# Reading a Designed Interface, Mutation by Mutation

The target was a Halobacterial output domain-containing protein from unclassified Caldilineaceae; the sequence shown may be one domain of it. The binder was a 90-residue minibinder.

Target sequence: MPVADGNRQAAARQVLAERLSVVPDSLEFVSEQAVQWSDTSLGCPEPDKAYATVIVPGYRITFQHDGSQYEVHTADETGEDATYPPVSCEGG

Starting binder sequence: GKVRIGGFEIAEILRVVLQVLNRFAKRKDDEDPIRTLDITIRRANSGNVVRVRIRYDRNTETVTIEMVDGDSSHTVTMSLEDFKSYLYKL

Predicted starting complex, target first:
Amino acid sequence: MPVADGNRQAAARQVLAERLSVVPDSLEFVSEQAVQWSDTSLGCPEPDKAYATVIVPGYRITFQHDGSQYEVHTADETGEDATYPPVSCEGG
Amino acid sequence: GKVRIGGFEIAEILRVVLQVLNRFAKRKDDEDPIRTLDITIRRANSGNVVRVRIRYDRNTETVTIEMVDGDSSHTVTMSLEDFKSYLYKL
Repeated sequence: MPVADGNRQAAARQVLAERLSVVPDSLEFVSEQAVQWSDTSLGCPEPDKAYATVIVPGYRITFQHDGSQYEVHTADETGEDATYPPVSCEGG
Repeated sequence: GKVRIGGFEIAEILRVVLQVLNRFAKRKDDEDPIRTLDITIRRANSGNVVRVRIRYDRNTETVTIEMVDGDSSHTVTMSLEDFKSYLYKL
């Protein structure tokens, strides 16, 4: 699988590191999978928030830390800017 | 703030719509970023749904945003310039 955007992976790493309260370099990259998200929550809906039901191309990026794997969900931003920043959630 | 349709405040709907359109504008810089776009906005954990239709009229250079929930509707019309200003603020 081609690595599409180093800025995307770096942003995802930072989001996960903040969520887990760890140093970003302690996160081991595992994989990046292209995904078509079914709405603008990028598969991480928060209660009471509103989302548009449009298909958002993006990625599921998996990191490993201390024996566990964690996902960060992103959009696919061709202009190098992120309208929908990376999110991480523990939803199944 | 206090105007609602389908269980959503208008501002809430417009923020979601502007983000969707901002993404489209970034991806197609040579063409009209807005023509006709029909989307649905849904609140997580509830059945609240609103349908939104966005139309761009190149002749008058205006954007119309129609928000519909069953029998209720609300329409906002603005110049393309004002709409782009909102897009870039997001």

## The site and the starting design

Structures and outcomes alike were computed: each result is a predicted change in binding, never a measured one.

The target offered a strand, Asp48 to Ala52, continuing into a loop through Ile55. Small and nonpolar residues (Ala50, Ala52, Val54, Val56, Pro57) lay among acids (Asp39, Asp48, Asp76, Glu77, Asp81), with Thr83 and Tyr84 nearby.

The binder met this site with two elements. Its first strand, residues 39 to 44, paired backbone to backbone with the target's strand. Its first helix placed Val16 on the target's Ala50 and Ala52, and Gln19, Val20, Asn22 and Arg23 near Thr83 and Tyr84.

Each mutant was compared with the working design, the best so far. Only a mutant that scored above it replaced it; otherwise the working design stood unchanged.

## Arginine 23 to phenylalanine, tyrosine 88 to arginine

With arginine 23 to phenylalanine and tyrosine 88 to arginine, the mutant scored above the working design, and both mutations were carried forward. The binder's Arg23 had bonded to the target's Pro57 backbone and paired with Glu77. Phe23 gave that up but covered Val56, Pro57, Ala75, Glu77, Thr83 and Tyr84, probably a better match for a largely nonpolar patch. Residue 88 had no steady target contact before or after.

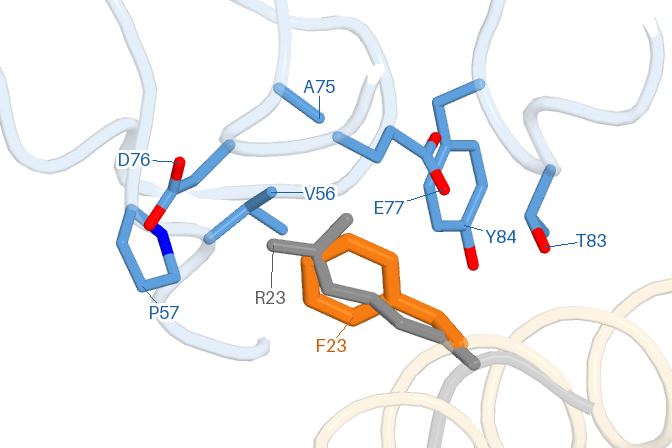
Arginine 23 to phenylalanine, with the old side chain in gray, the new one in orange and target residues including Val56, Pro57, Glu77 and Tyr84 in blue. Dashes in these pictures mark polar contacts in a single prediction; some don't hold up in repeat predictions, and the text doesn't count them.

## Phenylalanine 23 to serine, phenylalanine 24 to methionine

Predicted affinity fell when phenylalanine 23 went to serine and phenylalanine 24 to methionine. The binder's Ser23 made only slight contact with the target's Thr83 and Tyr84, and Met24 lost Phe24's light touch on Val54 and Ile55. Serine was probably too small and polar to cover the patch. Lys26 gained a salt bridge with the target's Glu77, evidently not enough to compensate.

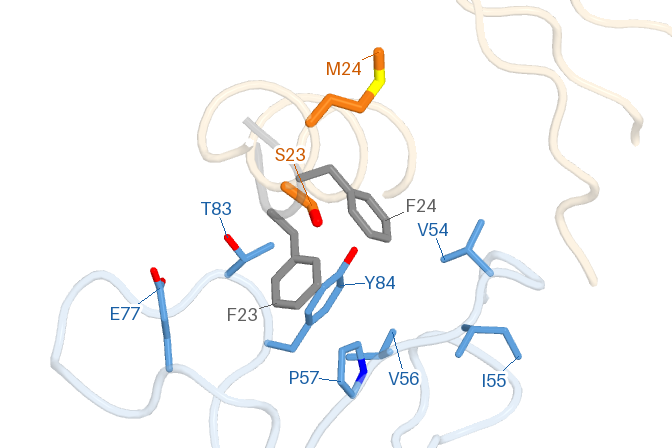
Phenylalanine 23 to serine and phenylalanine 24 to methionine, near the target's Val54, Val56, Pro57 and Tyr84.

## Phenylalanine 23 to methionine, phenylalanine 24 to methionine

Phenylalanine 23 to methionine, together with phenylalanine 24 to methionine, left the mutant far below the working design. The binder's Met23 kept the target's Val56 and Tyr84 but lost Pro57, Ala75, Glu77 and Thr83. Nonpolar character alone seemingly could not replace the broad aromatic ring. Arg27 also lost its salt bridge with the target's Asp76, so the damage was not confined to the two mutated positions.

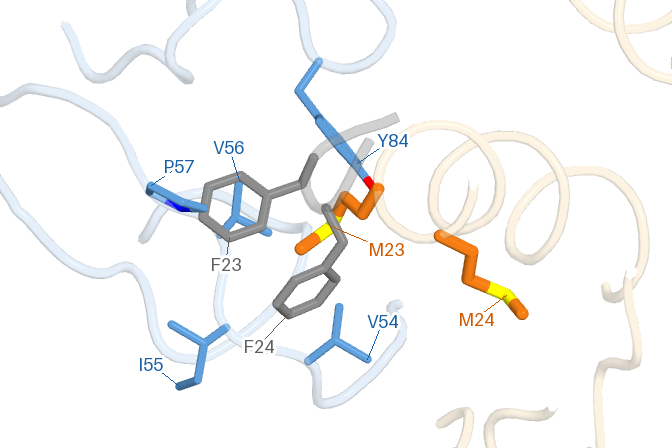
Phenylalanines 23 and 24 to methionine, with the old binder laid onto the new pose, near the target's Val54, Val56, Pro57 and Tyr84.

## Phenylalanine 23 to tyrosine, aspartate 32 to serine

The mutant carrying phenylalanine 23 to tyrosine and aspartate 32 to serine scored level with the working design. The binder's Tyr23 still covered the target's Val56, Glu77, Thr83 and Tyr84, though not Pro57 or Ala75. Keeping an aromatic ring probably preserved most of what mattered. Residue 32 had no steady target contact in either form.

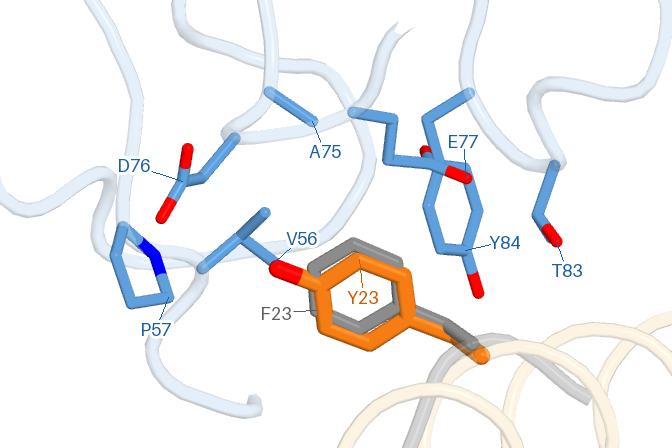
Phenylalanine 23 to tyrosine, near the target's Val56, Pro57, Glu77, Thr83 and Tyr84.

## Lysine 26 to arginine, arginine 43 to tryptophan

Lysine 26 to arginine and arginine 43 to tryptophan brought a large drop in predicted affinity. The binder's Arg26 kept the bond to the target's Asp81 backbone. Trp43 lost Arg43's bond to the Asp48 backbone, yet packed over Asp48, Lys49 and Ala50, while Val16 lost Ala50. These contacts did not explain so large a fall.

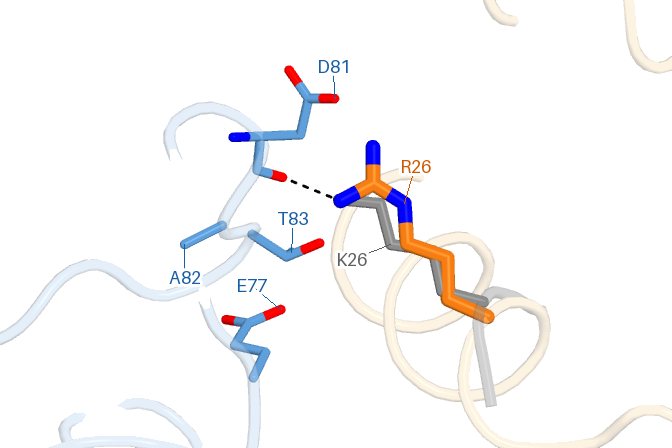
Lysine 26 to arginine, near the target's Glu77, Asp81, Ala82 and Thr83.

## Valine 20 to leucine, phenylalanine 23 to aspartate

Valine 20 to leucine plus phenylalanine 23 to aspartate put the mutant below the working design. The binder's Leu20 packed on the target's Ala52 and Val54, but residue 20's backbone bond to Tyr84 disappeared. Asp23 only grazed Thr83 and Tyr84. A small, charged side chain was probably a poor cover for nonpolar Val56 and Pro57, and its charge matched that of nearby Glu77.

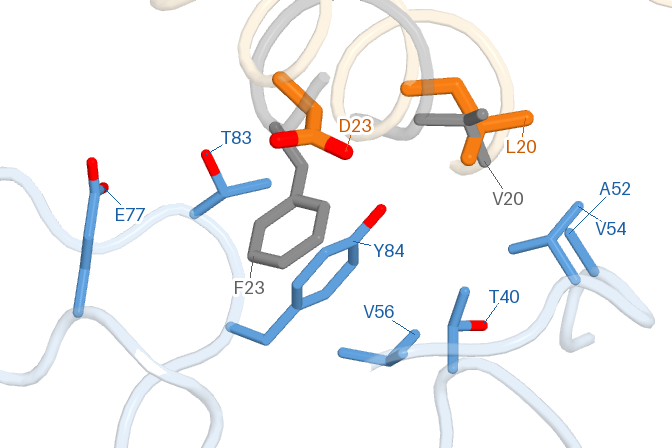
Phenylalanine 23 to aspartate and valine 20 to leucine, near the target's Ala52, Val54, Val56, Glu77 and Tyr84.

## Arginine 42 to lysine, arginine 43 to lysine

Changing arginine 42 to lysine and arginine 43 to lysine left the score essentially where it was. The binder's Lys42 gained a salt bridge with the target's Asp39 and kept the backbone pairing with Tyr51. Lys43 still packed on Asp48 but lost the bond to its backbone. Retaining positive charge beside these acids may be why little changed.

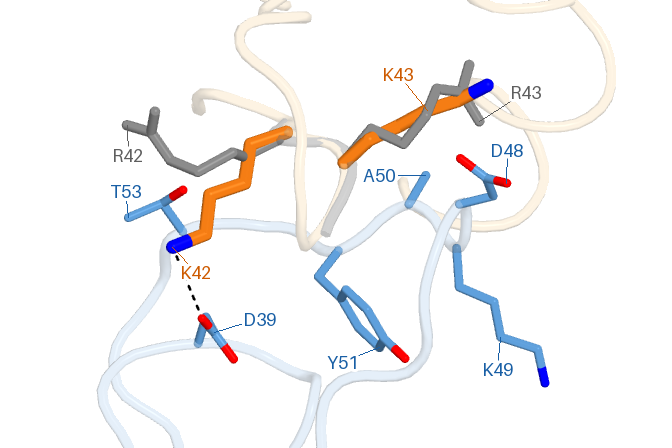
Arginines 42 and 43 to lysine, near the target's Asp39, Asp48, Tyr51 and Thr53.

## Phenylalanine 23 to methionine, arginine 42 to leucine

For phenylalanine 23 to methionine with arginine 42 to leucine, predicted affinity fell. The binder's Met23 reached the target's Val54, Val56 and Tyr84, again less of the patch than Phe23 had covered. Leu42 packed on Thr53 and kept the backbone pairing with Tyr51. The narrower cover at 23 was a likely contributor, though leucine 42 was not tested alone.

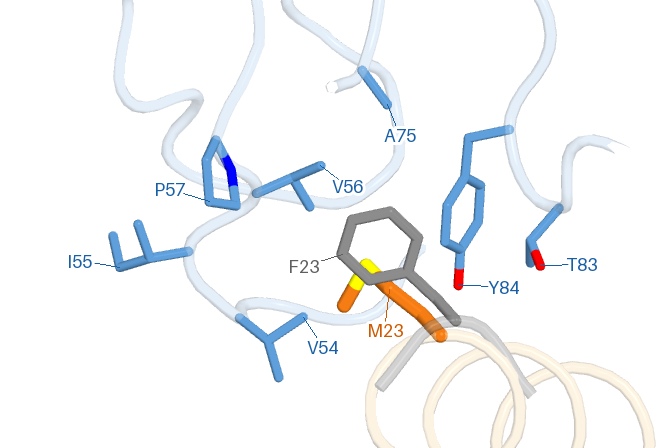
Phenylalanine 23 to methionine, near the target's Val54, Val56, Pro57 and Tyr84.

## Valine 20 to isoleucine, alanine 44 to valine

The mutant with valine 20 to isoleucine and alanine 44 to valine scored below the working design. The binder's Ile20 lost the backbone bond to the target's Tyr84 and settled for light contacts. Val44 added packing on Glu46 and Pro47 but lost backbone pairing with Asp48. The extra bulk may have disturbed a close fit, at either position or both.

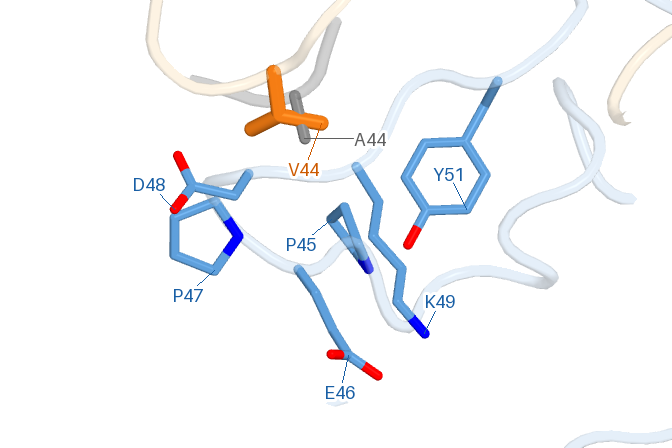
Alanine 44 to valine, near the target's Glu46, Pro47, Asp48, Lys49 and Tyr51.

## Isoleucine 41 to valine, alanine 44 to isoleucine

Isoleucine 41 to valine and alanine 44 to isoleucine sent the mutant far below the working design. The binder's Ile44 packed on the target's Pro45, Pro47 and Tyr51, but pairing with Asp48 was lost. Val41 lost its light touch on Ala52. On the helix, Val20 and Asn22 lost their bonds to Tyr84 and Thr83. Added bulk at 44 may have cost more than its packing returned.

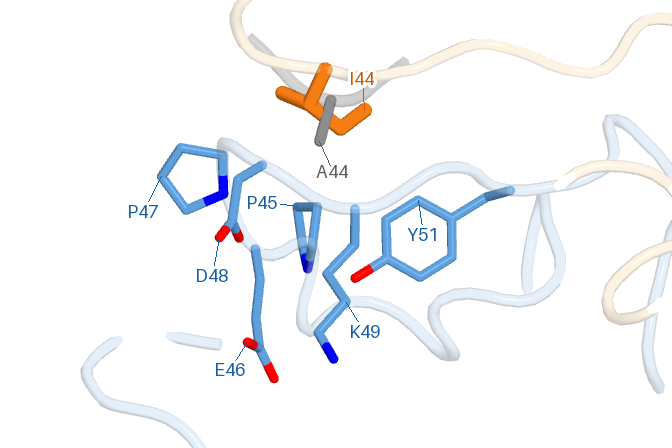
Alanine 44 to isoleucine, near the target's Pro45, Pro47, Asp48 and Tyr51.

## Isoleucine 41 to arginine, arginine 43 to glutamine

Isoleucine 41 to arginine, paired with arginine 43 to glutamine, produced no clear change in score. The binder's Arg41 packed on the target's Asp48, Lys49 and Ala50, while Gln43 retained only light contact with Asp48. Backbone pairing rearranged along the strand. A positive charge at 41, near Asp48, may have offset what was lost at 43.

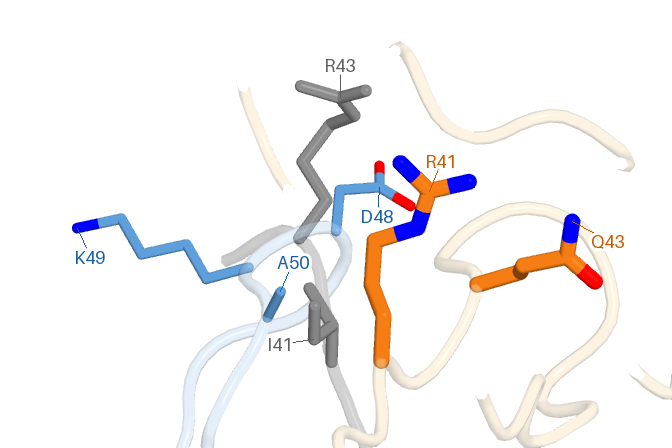
Isoleucine 41 to arginine and arginine 43 to glutamine, with the old binder laid onto the new pose, near the target's Asp48, Lys49 and Ala50.

## Glutamine 19 to tyrosine, alanine 44 to leucine

Predicted affinity dropped sharply with glutamine 19 to tyrosine and alanine 44 to leucine. The binder's Tyr19 kept the target's Thr83 and Tyr84 and added Thr40. Leu44 packed on Pro45 and Tyr51 but lost the backbone pairing with Asp48 and Lys49. Meanwhile Phe23 lost Glu77 and Thr83. The larger side chains may have crowded the interface, but the two effects could not be separated.

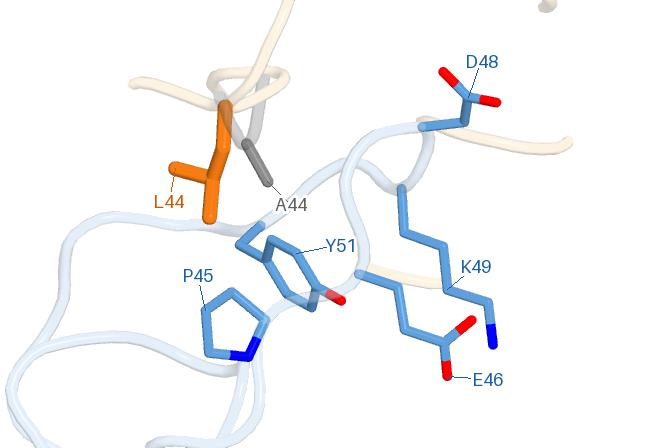
Alanine 44 to leucine, near the target's Pro45, Glu46, Asp48, Lys49 and Tyr51.

## Valine 16 to tryptophan, arginine 43 to histidine

Valine 16 to tryptophan with arginine 43 to histidine scored far below the working design. The prediction settled on no reliable placement of the binder, so its new contacts could not be read. In the working design, Val16 had packed on the target's Ala50 and Ala52; tryptophan may have been too large there.

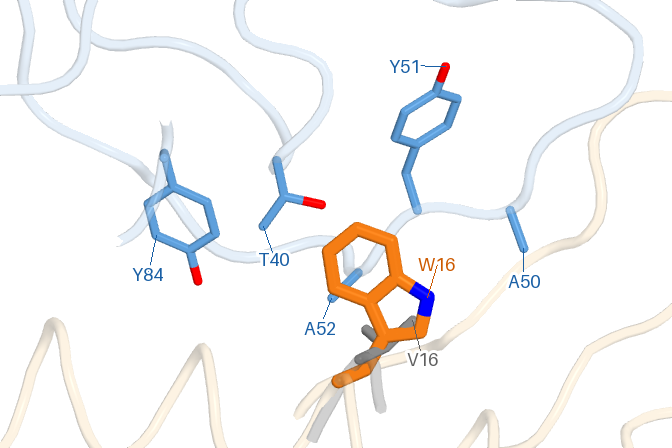
Valine 16 to tryptophan, near the target's Ala50, Tyr51, Ala52 and Tyr84.

## Valine 20 to asparagine, alanine 44 to tyrosine

Valine 20 to asparagine and alanine 44 to tyrosine gave another mutant far below the working design. The binder's Asn20 still bonded to the target's Tyr84, and Tyr44 gained a bond to Asp39 and packing on Pro45. But Tyr44 lost pairing with Asp48 and Lys49, Gln19 lost Thr83 and Tyr84, and Phe23 lost Val56. Bulk at 44 was again a plausible cause, not an isolated one.

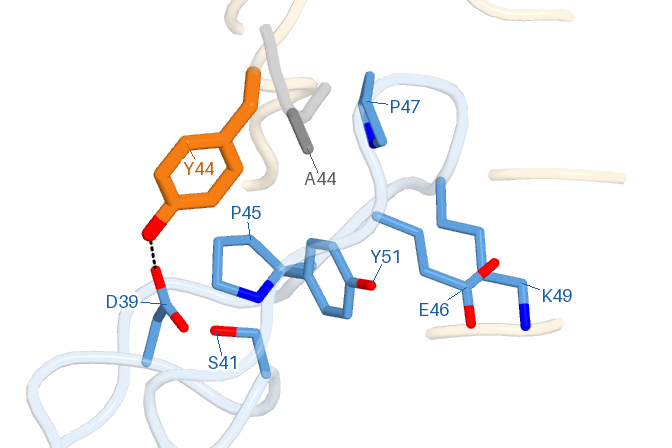
Alanine 44 to tyrosine, near the target's Asp39, Pro45, Pro47, Lys49 and Tyr51.

## Arginine 42 to tyrosine, serine 72 to arginine

With arginine 42 to tyrosine and serine 72 to arginine, the mutant scored above the working design, and both mutations were carried forward. The binder's Arg42 had offered only backbone pairing with the target's Tyr51. Tyr42 kept it, bonded to Asp39, and packed on Asp39, Tyr51 and Thr53. Tyrosine probably suited this mixed surface by combining a ring with a polar group. Residue 72 had no steady target contact.

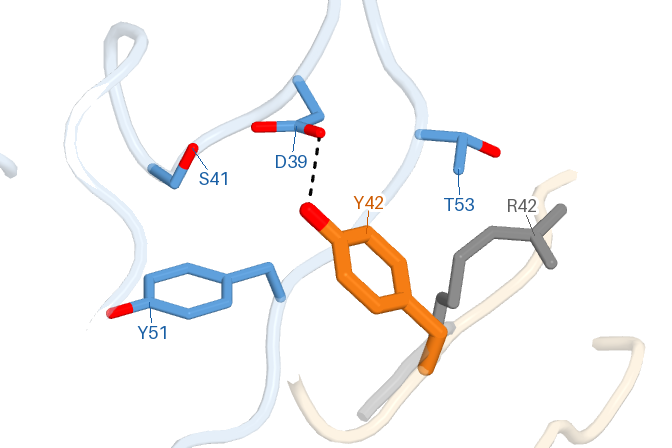
Arginine 42 to tyrosine, near the target's Asp39, Ser41, Tyr51 and Thr53.

## Isoleucine 39 to phenylalanine, alanine 44 to proline

Isoleucine 39 to phenylalanine and alanine 44 to proline left predicted affinity about level. The binder's Phe39 packed on the target's Ala52 as well as Val54. Pro44 lost the backbone pairing with Asp48 and Lys49 but packed on Pro47 and Tyr51, and Asn45 gained pairing with Pro47. Val16 lost both its alanines. Gains and losses may have balanced.

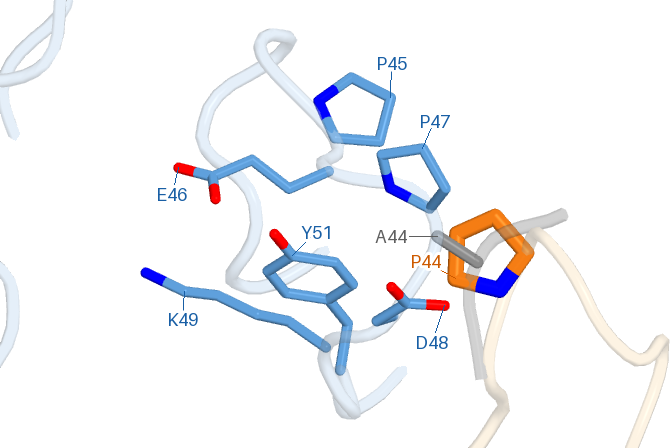
Alanine 44 to proline, near the target's Pro45, Pro47, Asp48, Lys49 and Tyr51.

## Threonine 40 to aspartate, isoleucine 41 to alanine

Threonine 40 to aspartate and isoleucine 41 to alanine cost the mutant heavily, leaving it far below the working design. The binder shifted on the target. Asp40 kept one backbone pairing with Thr53 but lost Thr40's packing, and Ala41 made only light contacts. Val16 and Val20 lost their packing on Ala50 and Val54. The smaller side chain at 41 probably held the strand less well.

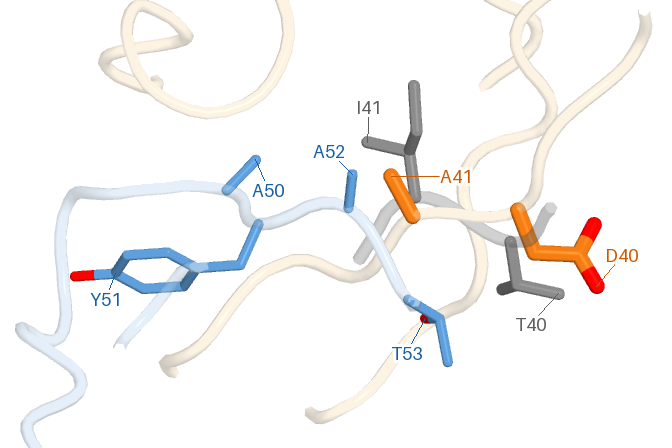
Threonine 40 to aspartate and isoleucine 41 to alanine, near the target's Ala50, Tyr51, Ala52 and Thr53.

## Isoleucine 41 to serine, alanine 44 to leucine

Isoleucine 41 to serine and alanine 44 to leucine also resulted in a score far below the working design. No trustworthy placement emerged, so the new contacts could not be interpreted. Ile41 had packed on the target's Ala52, and small, polar serine was probably a weak substitute.

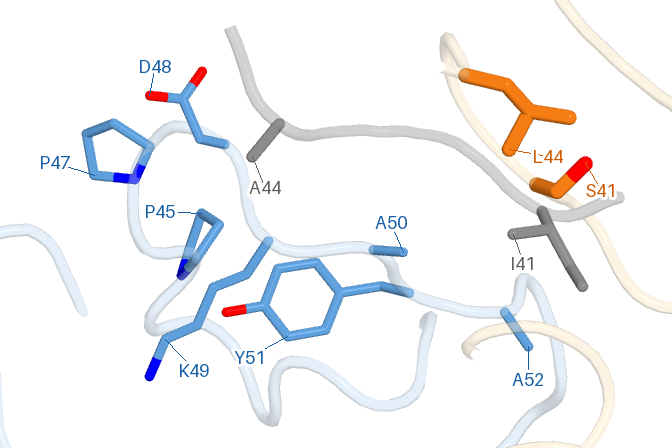
Alanine 44 to leucine and isoleucine 41 to serine, with the mutant laid onto the earlier design's pose, near the target's Pro47, Asp48, Tyr51 and Ala52.

## The final design

The best design overall was the working design carrying phenylalanine 23, tyrosine 42, arginine 72 and arginine 88. It scored far above the start, with a confidently predicted interface.

Final binder sequence: GKVRIGGFEIAEILRVVLQVLNFFAKRKDDEDPIRTLDITIYRANSGNVVRVRIRYDRNTETVTIEMVDGDRSHTVTMSLEDFKSYLRKL

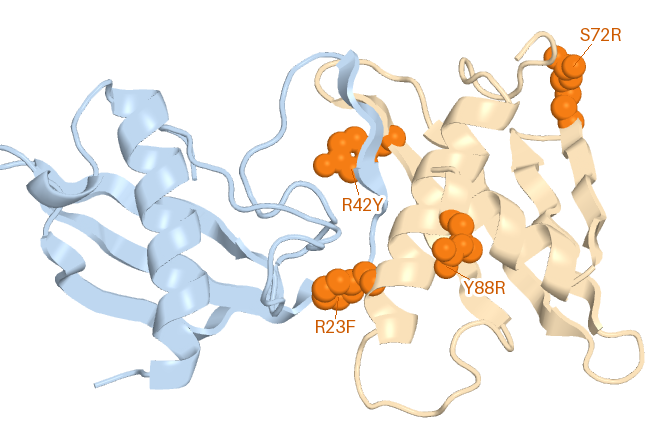
The whole final complex, with the target in pale blue, the binder in pale orange and the side chains that differ from the start as orange spheres.

## What this target wants from a binder

The predictions favor a broad aromatic side chain at binder position 23, over the target's Val56, Pro57 and Tyr84. Phenylalanine and tyrosine served about equally; serine, aspartate and methionine all accompanied losses. At position 42 they favor tyrosine, which can meet Asp39, Tyr51 and Thr53 together.

Position 44 is best kept small, beside the target's Tyr51. Valine, isoleucine, leucine and tyrosine all came with losses, always alongside another mutation; proline was tolerated in its one pairing. At 43, near Asp48, arginine and lysine both served, and glutamine was tolerated with arginine at 41. Tryptophan and histidine fell in pairs that leave their own effects unclear.

Isoleucine 41 is a sensible default: valine, alanine and serine appeared in poor pairs, though arginine was tolerated. Valines 16 and 20 are also worth keeping, with less certainty, since their replacements were never tested alone. Above all, new contacts did not guarantee a better prediction: bulk that disturbs the paired strands or the helix is the thing to avoid.